User: The target is bacterial excinuclease ABC subunit A: MIRSFRCRDTQALFSGKPVRRFGSIARVAFRKLSLRKLAILDAAAGLNDLQIPPGNRLEPLRGDRHGQHSIRINDQFRLCFHWTEAGPEDVEIVDYH

The starting nanobody is: QVQLVESGGGSVQAGGSLRLSCAASGNIDNIQIMGWFRQAPGKEREGVAALIIVIGKKYYADSVKGRFTVSLDNAKNTVYLQMNSLKPEDTALYYCAARLGLQSSGLLGPETYDYWGQGTQVTVSA

Folding the sequences together gives this model.
Amino acid sequence: MIRSFRCRDTQALFSGKPVRRFGSIARVAFRKLSLRKLAILDAAAGLNDLQIPPGNRLEPLRGDRHGQHSIRINDQFRLCFHWTEAGPEDVEIVDYH
Amino acid sequence: QVQLVESGGGSVQAGGSLRLSCAASGNIDNIQIMGWFRQAPGKEREGVAALIIVIGKKYYADSVKGRFTVSLDNAKNTVYLQMNSLKPEDTALYYCAARLGLQSSGLLGPETYDYWGQGTQVTVSA
């Protein structure tokens, strides 16, 4: 179960609130895919659960995000988080170009 | 705004089956969770089943596990509750409910749901 969010837009999306950044037609598909990945993250019992499906491309992060992990939303965006024993924290949609 | 309309209630003998339907209409694209609740006379409303739509994950109250099944028909925007092996204690007014948020805590708690139907009566005789 997700414990916290790093960004207000990601938290609003997860809570079912309007998010203007994701409201365009081109972003409707992105919104749906982001909600699917958030639901998978929220439902995960352990970090290893996120290796399935393999399209998640679960990765440990480096540099400024050392200690974090990510799962893929699409070719441009990832869902970043700290994994803890209580669940994922500091959850954020991040542009990874 | 979301409208929810339940149907399929009725009277049945113990051991029988019923299938409840909940048709959703209006601005339904933002619904993330559907729930089924029930309220017997003189009792509080209690959660029976819930479905996280986007991942198809289902939750049940202990009292109905193995007997009840929640499902979704996306083409008809309709959620079903298949109720098998019915008991007299299943007698209640059954409600469909919808929630906009994905948070999986409180799935069987009525206070977390945003929209409600008017209910359909289920009566199970001994």

All structures and binding effects here are model predictions, so experiments might show otherwise.

Numbering each chain sequentially, without an antibody scheme, what does p.Val54Gly/p.Leu100Ile do to the binder?

Advisor: It is expected to hurt, so the start remains the running best. Originally, Val54 in CDR2 rests against target Arg36 and makes a backbone hydrogen bond to it, while Leu100 in CDR3 meets target Gly16. The mutant cannot be placed reliably. Glycine may cost packing and loosen the loop, though either mutation could be responsible.

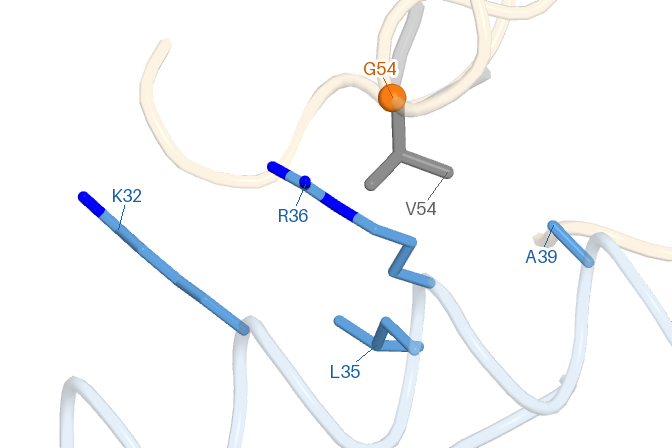
Binder p.Val54Gly near target Arg36 and Ala39, with the old side chain gray, the new orange and target residues blue. The close-ups each come from a single predicted structure, whose polar contacts are dashed; some don't hold up in repeat predictions, and the text doesn't count them.

User: What about p.Ile55Leu/p.Ser105Ala?

Advisor: The pair is predicted to be tolerated, with no clear gain, and is not kept. Leucine at CDR2 position 55 covers target Ala39 as isoleucine does, and Ala105 in CDR3 sits closer against target Met1 than serine. Extra packing appears elsewhere, on target Leu35 and Met1, without evident benefit.

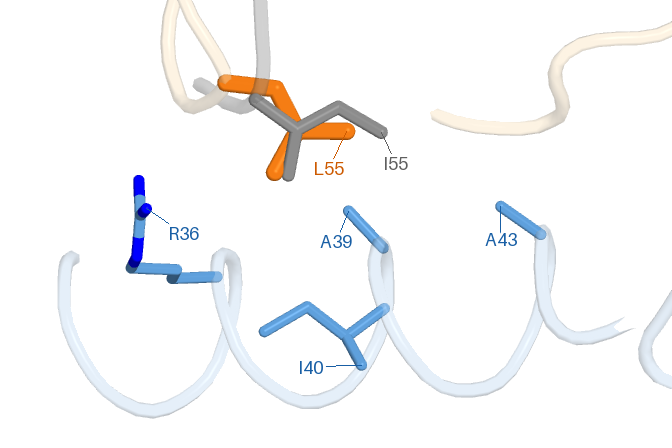
Binder p.Ile55Leu beside target Ala39 and Ile40.

User: How does p.Leu100Asp/p.Leu102Tyr fare?

Advisor: It scores far below the running best. Leu102 in CDR3 normally nestles among target Phe14, Leu35 and Ala39, with a main-chain hydrogen bond to Phe14. No dependable arrangement emerges for the mutant. Tyrosine may be too large for that hydrophobic patch, or aspartate's charge poorly accommodated by target Gly16.

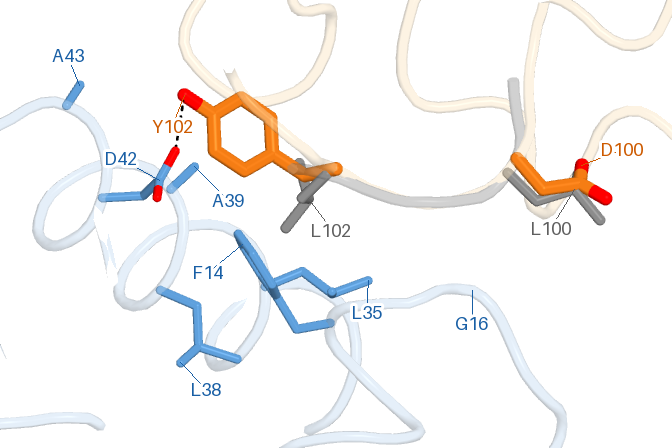
Binder p.Leu100Asp/p.Leu102Tyr with target Phe14, Gly16, Leu35 and Ala39.

User: And p.Val54Ile/p.Ser104Asp?

Advisor: Predicted affinity decreases. Ser104 in CDR3 hydrogen-bonds to target Asp42, so aspartate could put two negative charges together. Isoleucine adds bulk beside target Arg36, but the new geometry is uncertain and the two effects cannot be separated.

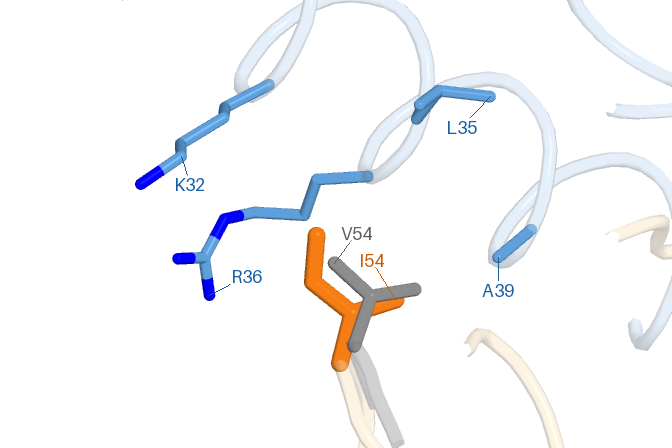
Binder p.Val54Ile near target Lys32 and Arg36.

User: What happens with p.Lys57Gly/p.Ser104Ile?

Advisor: The modelled interface deteriorates. Isoleucine lacks the hydroxyl that serine offers target Asp42, and glycine removes a CDR2 lysine that grazes target Ala43. Either loss might matter, but the mutant's placement is too unsure to tell.

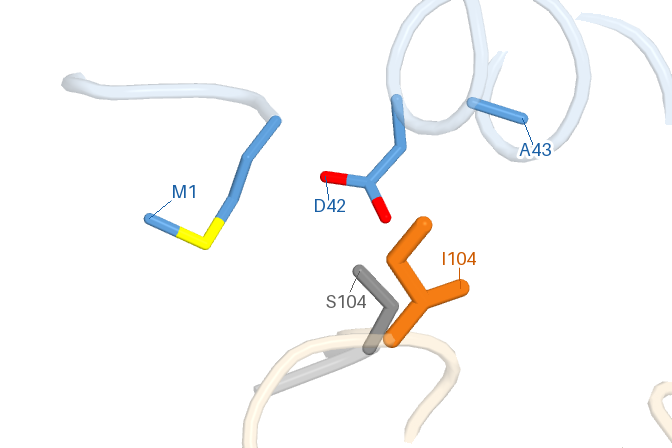
Binder p.Ser104Ile among target Met1, Asp42 and Ala43.

User: What is the effect of p.Gly101Ala/p.Gln103Gly?

Advisor: The modelled interface improves, making this the running best. In CDR3, Gly101 only skims target residues 14 to 16, whereas alanine settles against target Ser15. Position 103 gives up its packing with target Phe14, and binder Leu102 now also reaches target Leu38. Shifting the flexible glycine along the loop may help it seat, though neither mutation is tested alone.

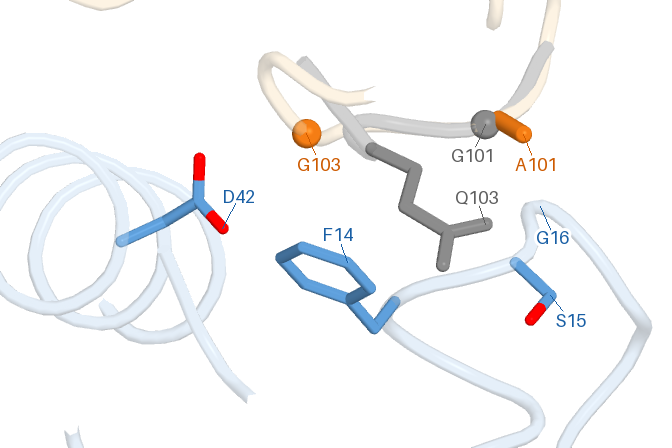
Binder p.Gly101Ala/p.Gln103Gly with target Phe14, Ser15 and Asp42.

User: On that background, what does p.Val54Ile/p.Leu102Met do?

Advisor: Predicted affinity increases, and both mutations carry forward. Ile54 keeps valine's contact with target Arg36 and adds Lys32; both have long carbon stems that can suit a hydrophobic neighbor. Met102 retains the main-chain bond and the target's Phe14, Leu35 and Ala39 patch, but loses Leu38. The gain could reflect isoleucine's reach, methionine's flexibility or both.

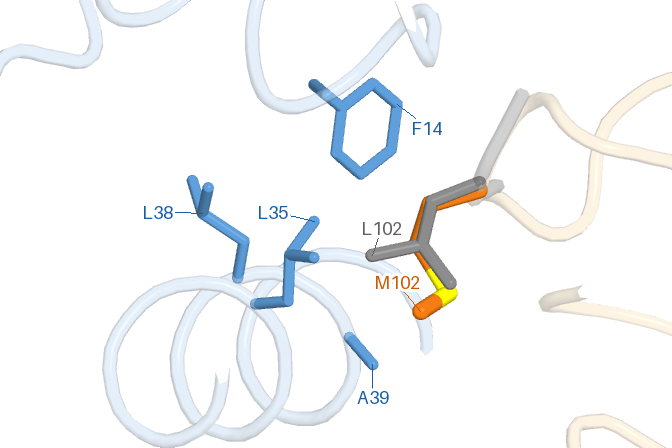
Binder p.Leu102Met facing target Phe14, Leu35, Leu38 and Ala39.

User: How about p.Ile54Pro/p.Met102Val/p.Gly103Phe?

Advisor: This design scores below the running best. Pro54 still meets target Arg36 but loses Lys32, while Val102 keeps methionine's partners. Binder Phe103 and Ile55 gain contact with target Phe14 and Ile40, respectively. Perhaps proline and the loss of glycine constrain the loops enough to outweigh that added packing.

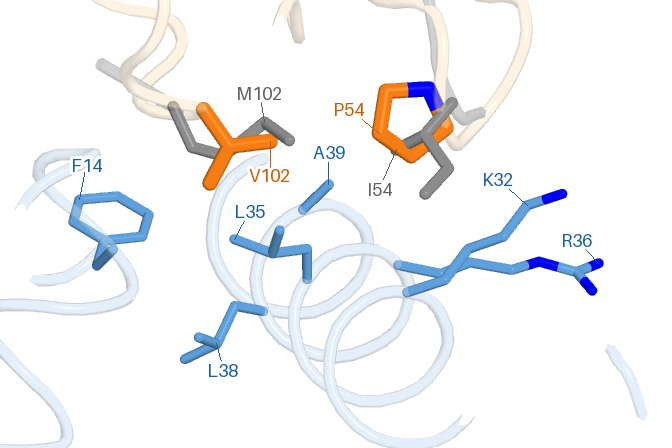
Binder p.Ile54Pro/p.Met102Val with target Phe14, Lys32 and Arg36.

User: What does p.Asn30His/p.Ile55Arg give?

Advisor: It is predicted to be severely damaging. Beforehand, Asn30 in CDR1 brushes target Arg31 and Ile55 covers target Ala39; afterwards, no trustworthy complex is found. A long, charged arginine plausibly fits badly on that small nonpolar spot near target Arg36, although histidine may contribute.

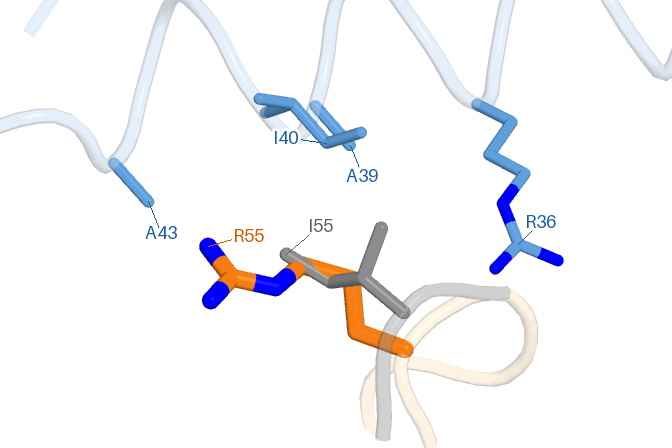
Binder p.Ile55Arg near target Arg36, Ala39 and Ile40.

User: And p.Ile54Tyr/p.Lys57Phe?

Advisor: Predicted affinity decreases sharply. Aromatic rings replace the isoleucine lying against target Lys32 and Arg36 and the lysine bordering target Ala43. They may crowd CDR2 against the helical surface, but there is no reliable structure to confirm it.

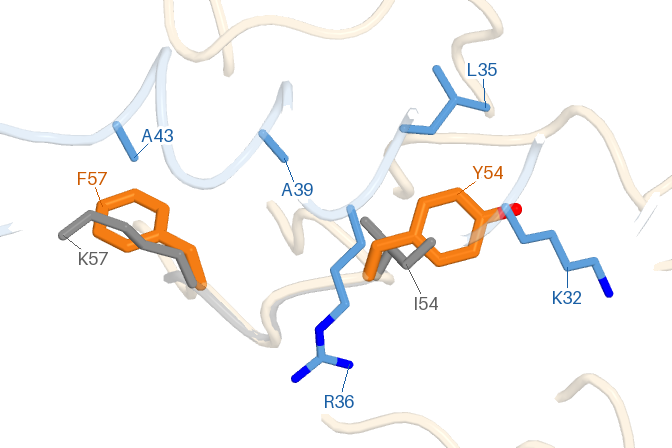
Binder p.Ile54Tyr/p.Lys57Phe alongside target Lys32, Arg36 and Ala43.

User: Where does p.Ile54Leu/p.Ser104Asp land?

Advisor: It scores below the running best. Leu54 trades target Lys32 for Leu35, while contacting Arg36 through packing and a backbone hydrogen bond. Asp104 keeps the backbone bond to target Asp42, but loses serine's additional hydrogen bond and brings a like charge close. Repulsion would fit the decline in both designs containing Asp104.

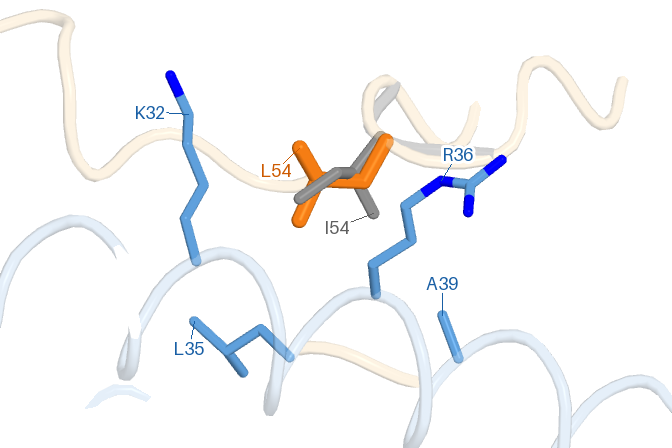
Binder p.Ile54Leu with target Lys32, Leu35 and Arg36.

User: What about p.Ile52Lys/p.Ser105Arg?

Advisor: These mutations are expected to hurt badly. Ile52 in CDR2 has no consistent target partner, and Ser105 only grazes target Met1, so the old contacts explain little, and the new ones are unresolved. Lysine might disturb the packing that supports CDR2, or arginine might be repelled by target Arg3.

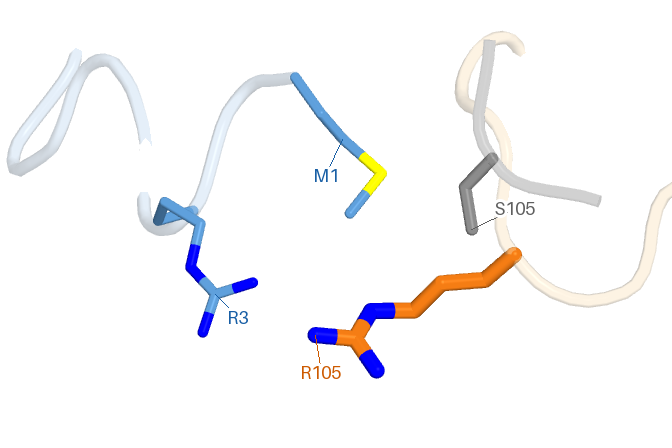
Binder p.Ser105Arg near target Met1 and Arg3.

User: How does p.Ile55Val/p.Ser104Asn compare?

Advisor: The modelled interface deteriorates greatly. Valine shortens the side chain covering target Ala39, and asparagine changes the polar group facing target Asp42. With the binder no longer convincingly positioned, poorer packing and mismatched hydrogen bonding are only possibilities.

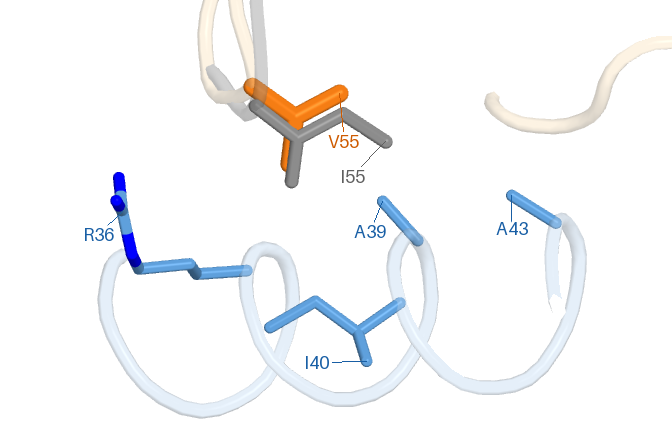
Binder p.Ile55Val beside target Ala39 and Ile40.

User: What follows from p.Ile52Val/p.Tyr59Pro?

Advisor: A large decrease in predicted affinity. Neither CDR2 residue offers much direct contact: Tyr59 lightly meets target Ala43, and Ile52 has no regular partner. The mutant has no well-defined placement. Proline removes a backbone hydrogen-bond donor, so it may distort the nanobody's own structure.

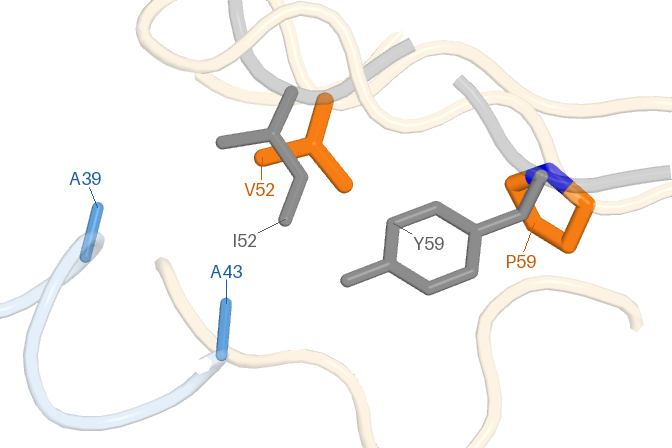
Binder p.Ile52Val/p.Tyr59Pro with target Ala39 and Ala43.

User: And p.Gly56Asn/p.Ser104Ile/p.Ser105Glu?

Advisor: The trio is predicted to be advantageous and joins the running best. Ile104 gives up serine's side-chain hydrogen bond to target Asp42, keeps the backbone one, and gains nonpolar contact with target Met1 and Ala43. Glu105 lies more fully against Met1 than serine does, while CDR2 position 56 still has no lasting contact. The new packing may repay the lost bond. Ile104 also appears in the earlier, lower-scoring design with Gly57, so the accompanying residues seem to matter.

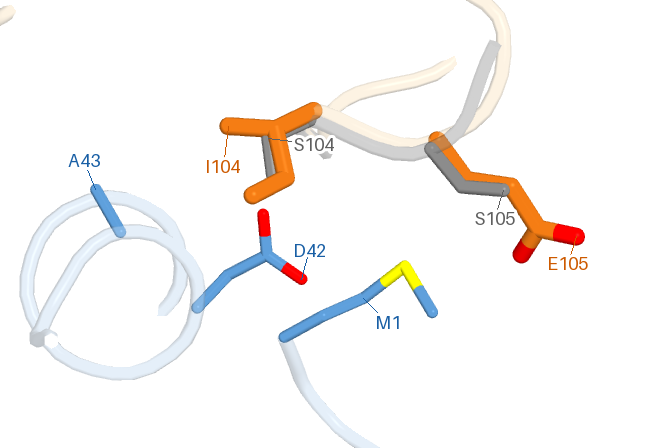
Binder p.Ser104Ile/p.Ser105Glu with target Met1, Asp42 and Ala43.

User: From there, what does p.Ile53Pro/p.Gly109Glu do?

Advisor: Predicted affinity is essentially unchanged, and the running best stands. Neither position 53 in CDR2 nor 109 in CDR3 steadily engages the target, before or after. Binder Ile54 loses its backbone hydrogen bond to target Arg36, at little apparent cost.

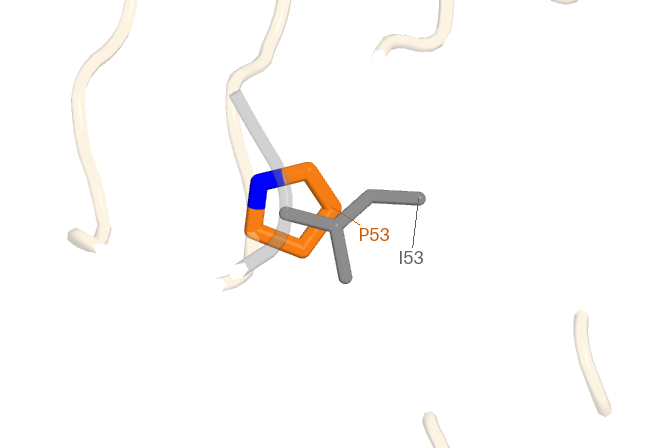
Binder p.Ile53Pro, with no target residue near enough to draw.

User: What about p.Gln32Asn/p.Ile53Pro/p.Gly109Glu?

Advisor: It scores about level with the running best and is not adopted. Binder Gln32 in CDR1 skims target Arg31 and Leu35, and the shorter asparagine skims only Leu35. Positions 53 and 109 again lack stable contacts, consistent with all three being peripheral.

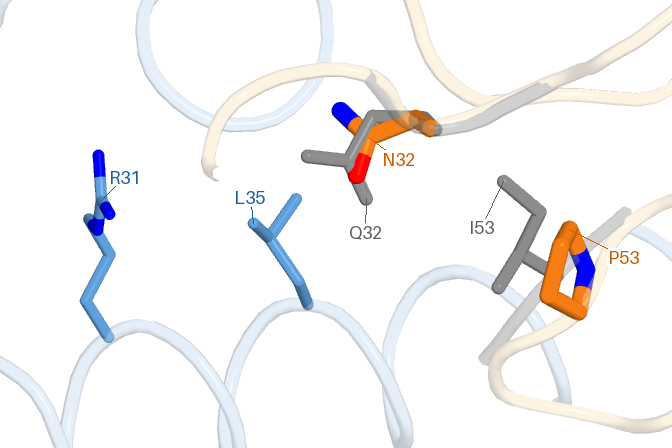
Binder p.Gln32Asn/p.Ile53Pro with target Arg31 and Leu35.

User: Which design is best overall?

Advisor: The one carrying p.Val54Ile/p.Gly56Asn/p.Gly101Ala/p.Leu102Met/p.Gln103Gly/p.Ser104Ile/p.Ser105Glu. It scores far above the start, and its interface is predicted with moderate confidence.

Its sequence is: QVQLVESGGGSVQAGGSLRLSCAASGNIDNIQIMGWFRQAPGKEREGVAALIIIINKKYYADSVKGRFTVSLDNAKNTVYLQMNSLKPEDTALYYCAARLAMGIEGLLGPETYDYWGQGTQVTVSA

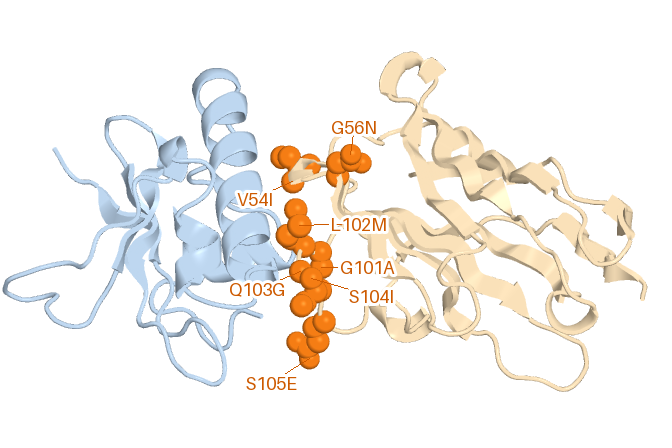
The whole final complex, with the target pale blue, the binder pale orange and side chains that differ from the start as orange spheres.

User: What does this target want from a binder?

Advisor: The predictions favor mostly aliphatic side chains from CDR2 and CDR3, laid against a largely helical surface. In CDR3, that means methionine or leucine at 102 against target Phe14 and Ala39, with a main-chain bond to Phe14, flanked by a small Ala101 on target Ser15 and a flexible Gly103. Position 104 makes a backbone bond to target Asp42, and isoleucine there, in the company of Glu105 and Asn56, adds packing with target Met1 and Ala43.

In CDR2, they favor isoleucine at 54, across target Lys32 and Arg36, and at 55, over target Ala39. Binder Lys57 against target Ala43 and a hydrogen bond from binder Asn30 to target Arg31 complete the interface.

They disfavor aspartate at 104, aromatic rings at 54, 57 or 102, positive charges at 52, 55 or 105, and proline at 59. Designs that shrink 54 or 55 also score lower. Every mutation comes with at least one other, so these preferences are inferred from combinations.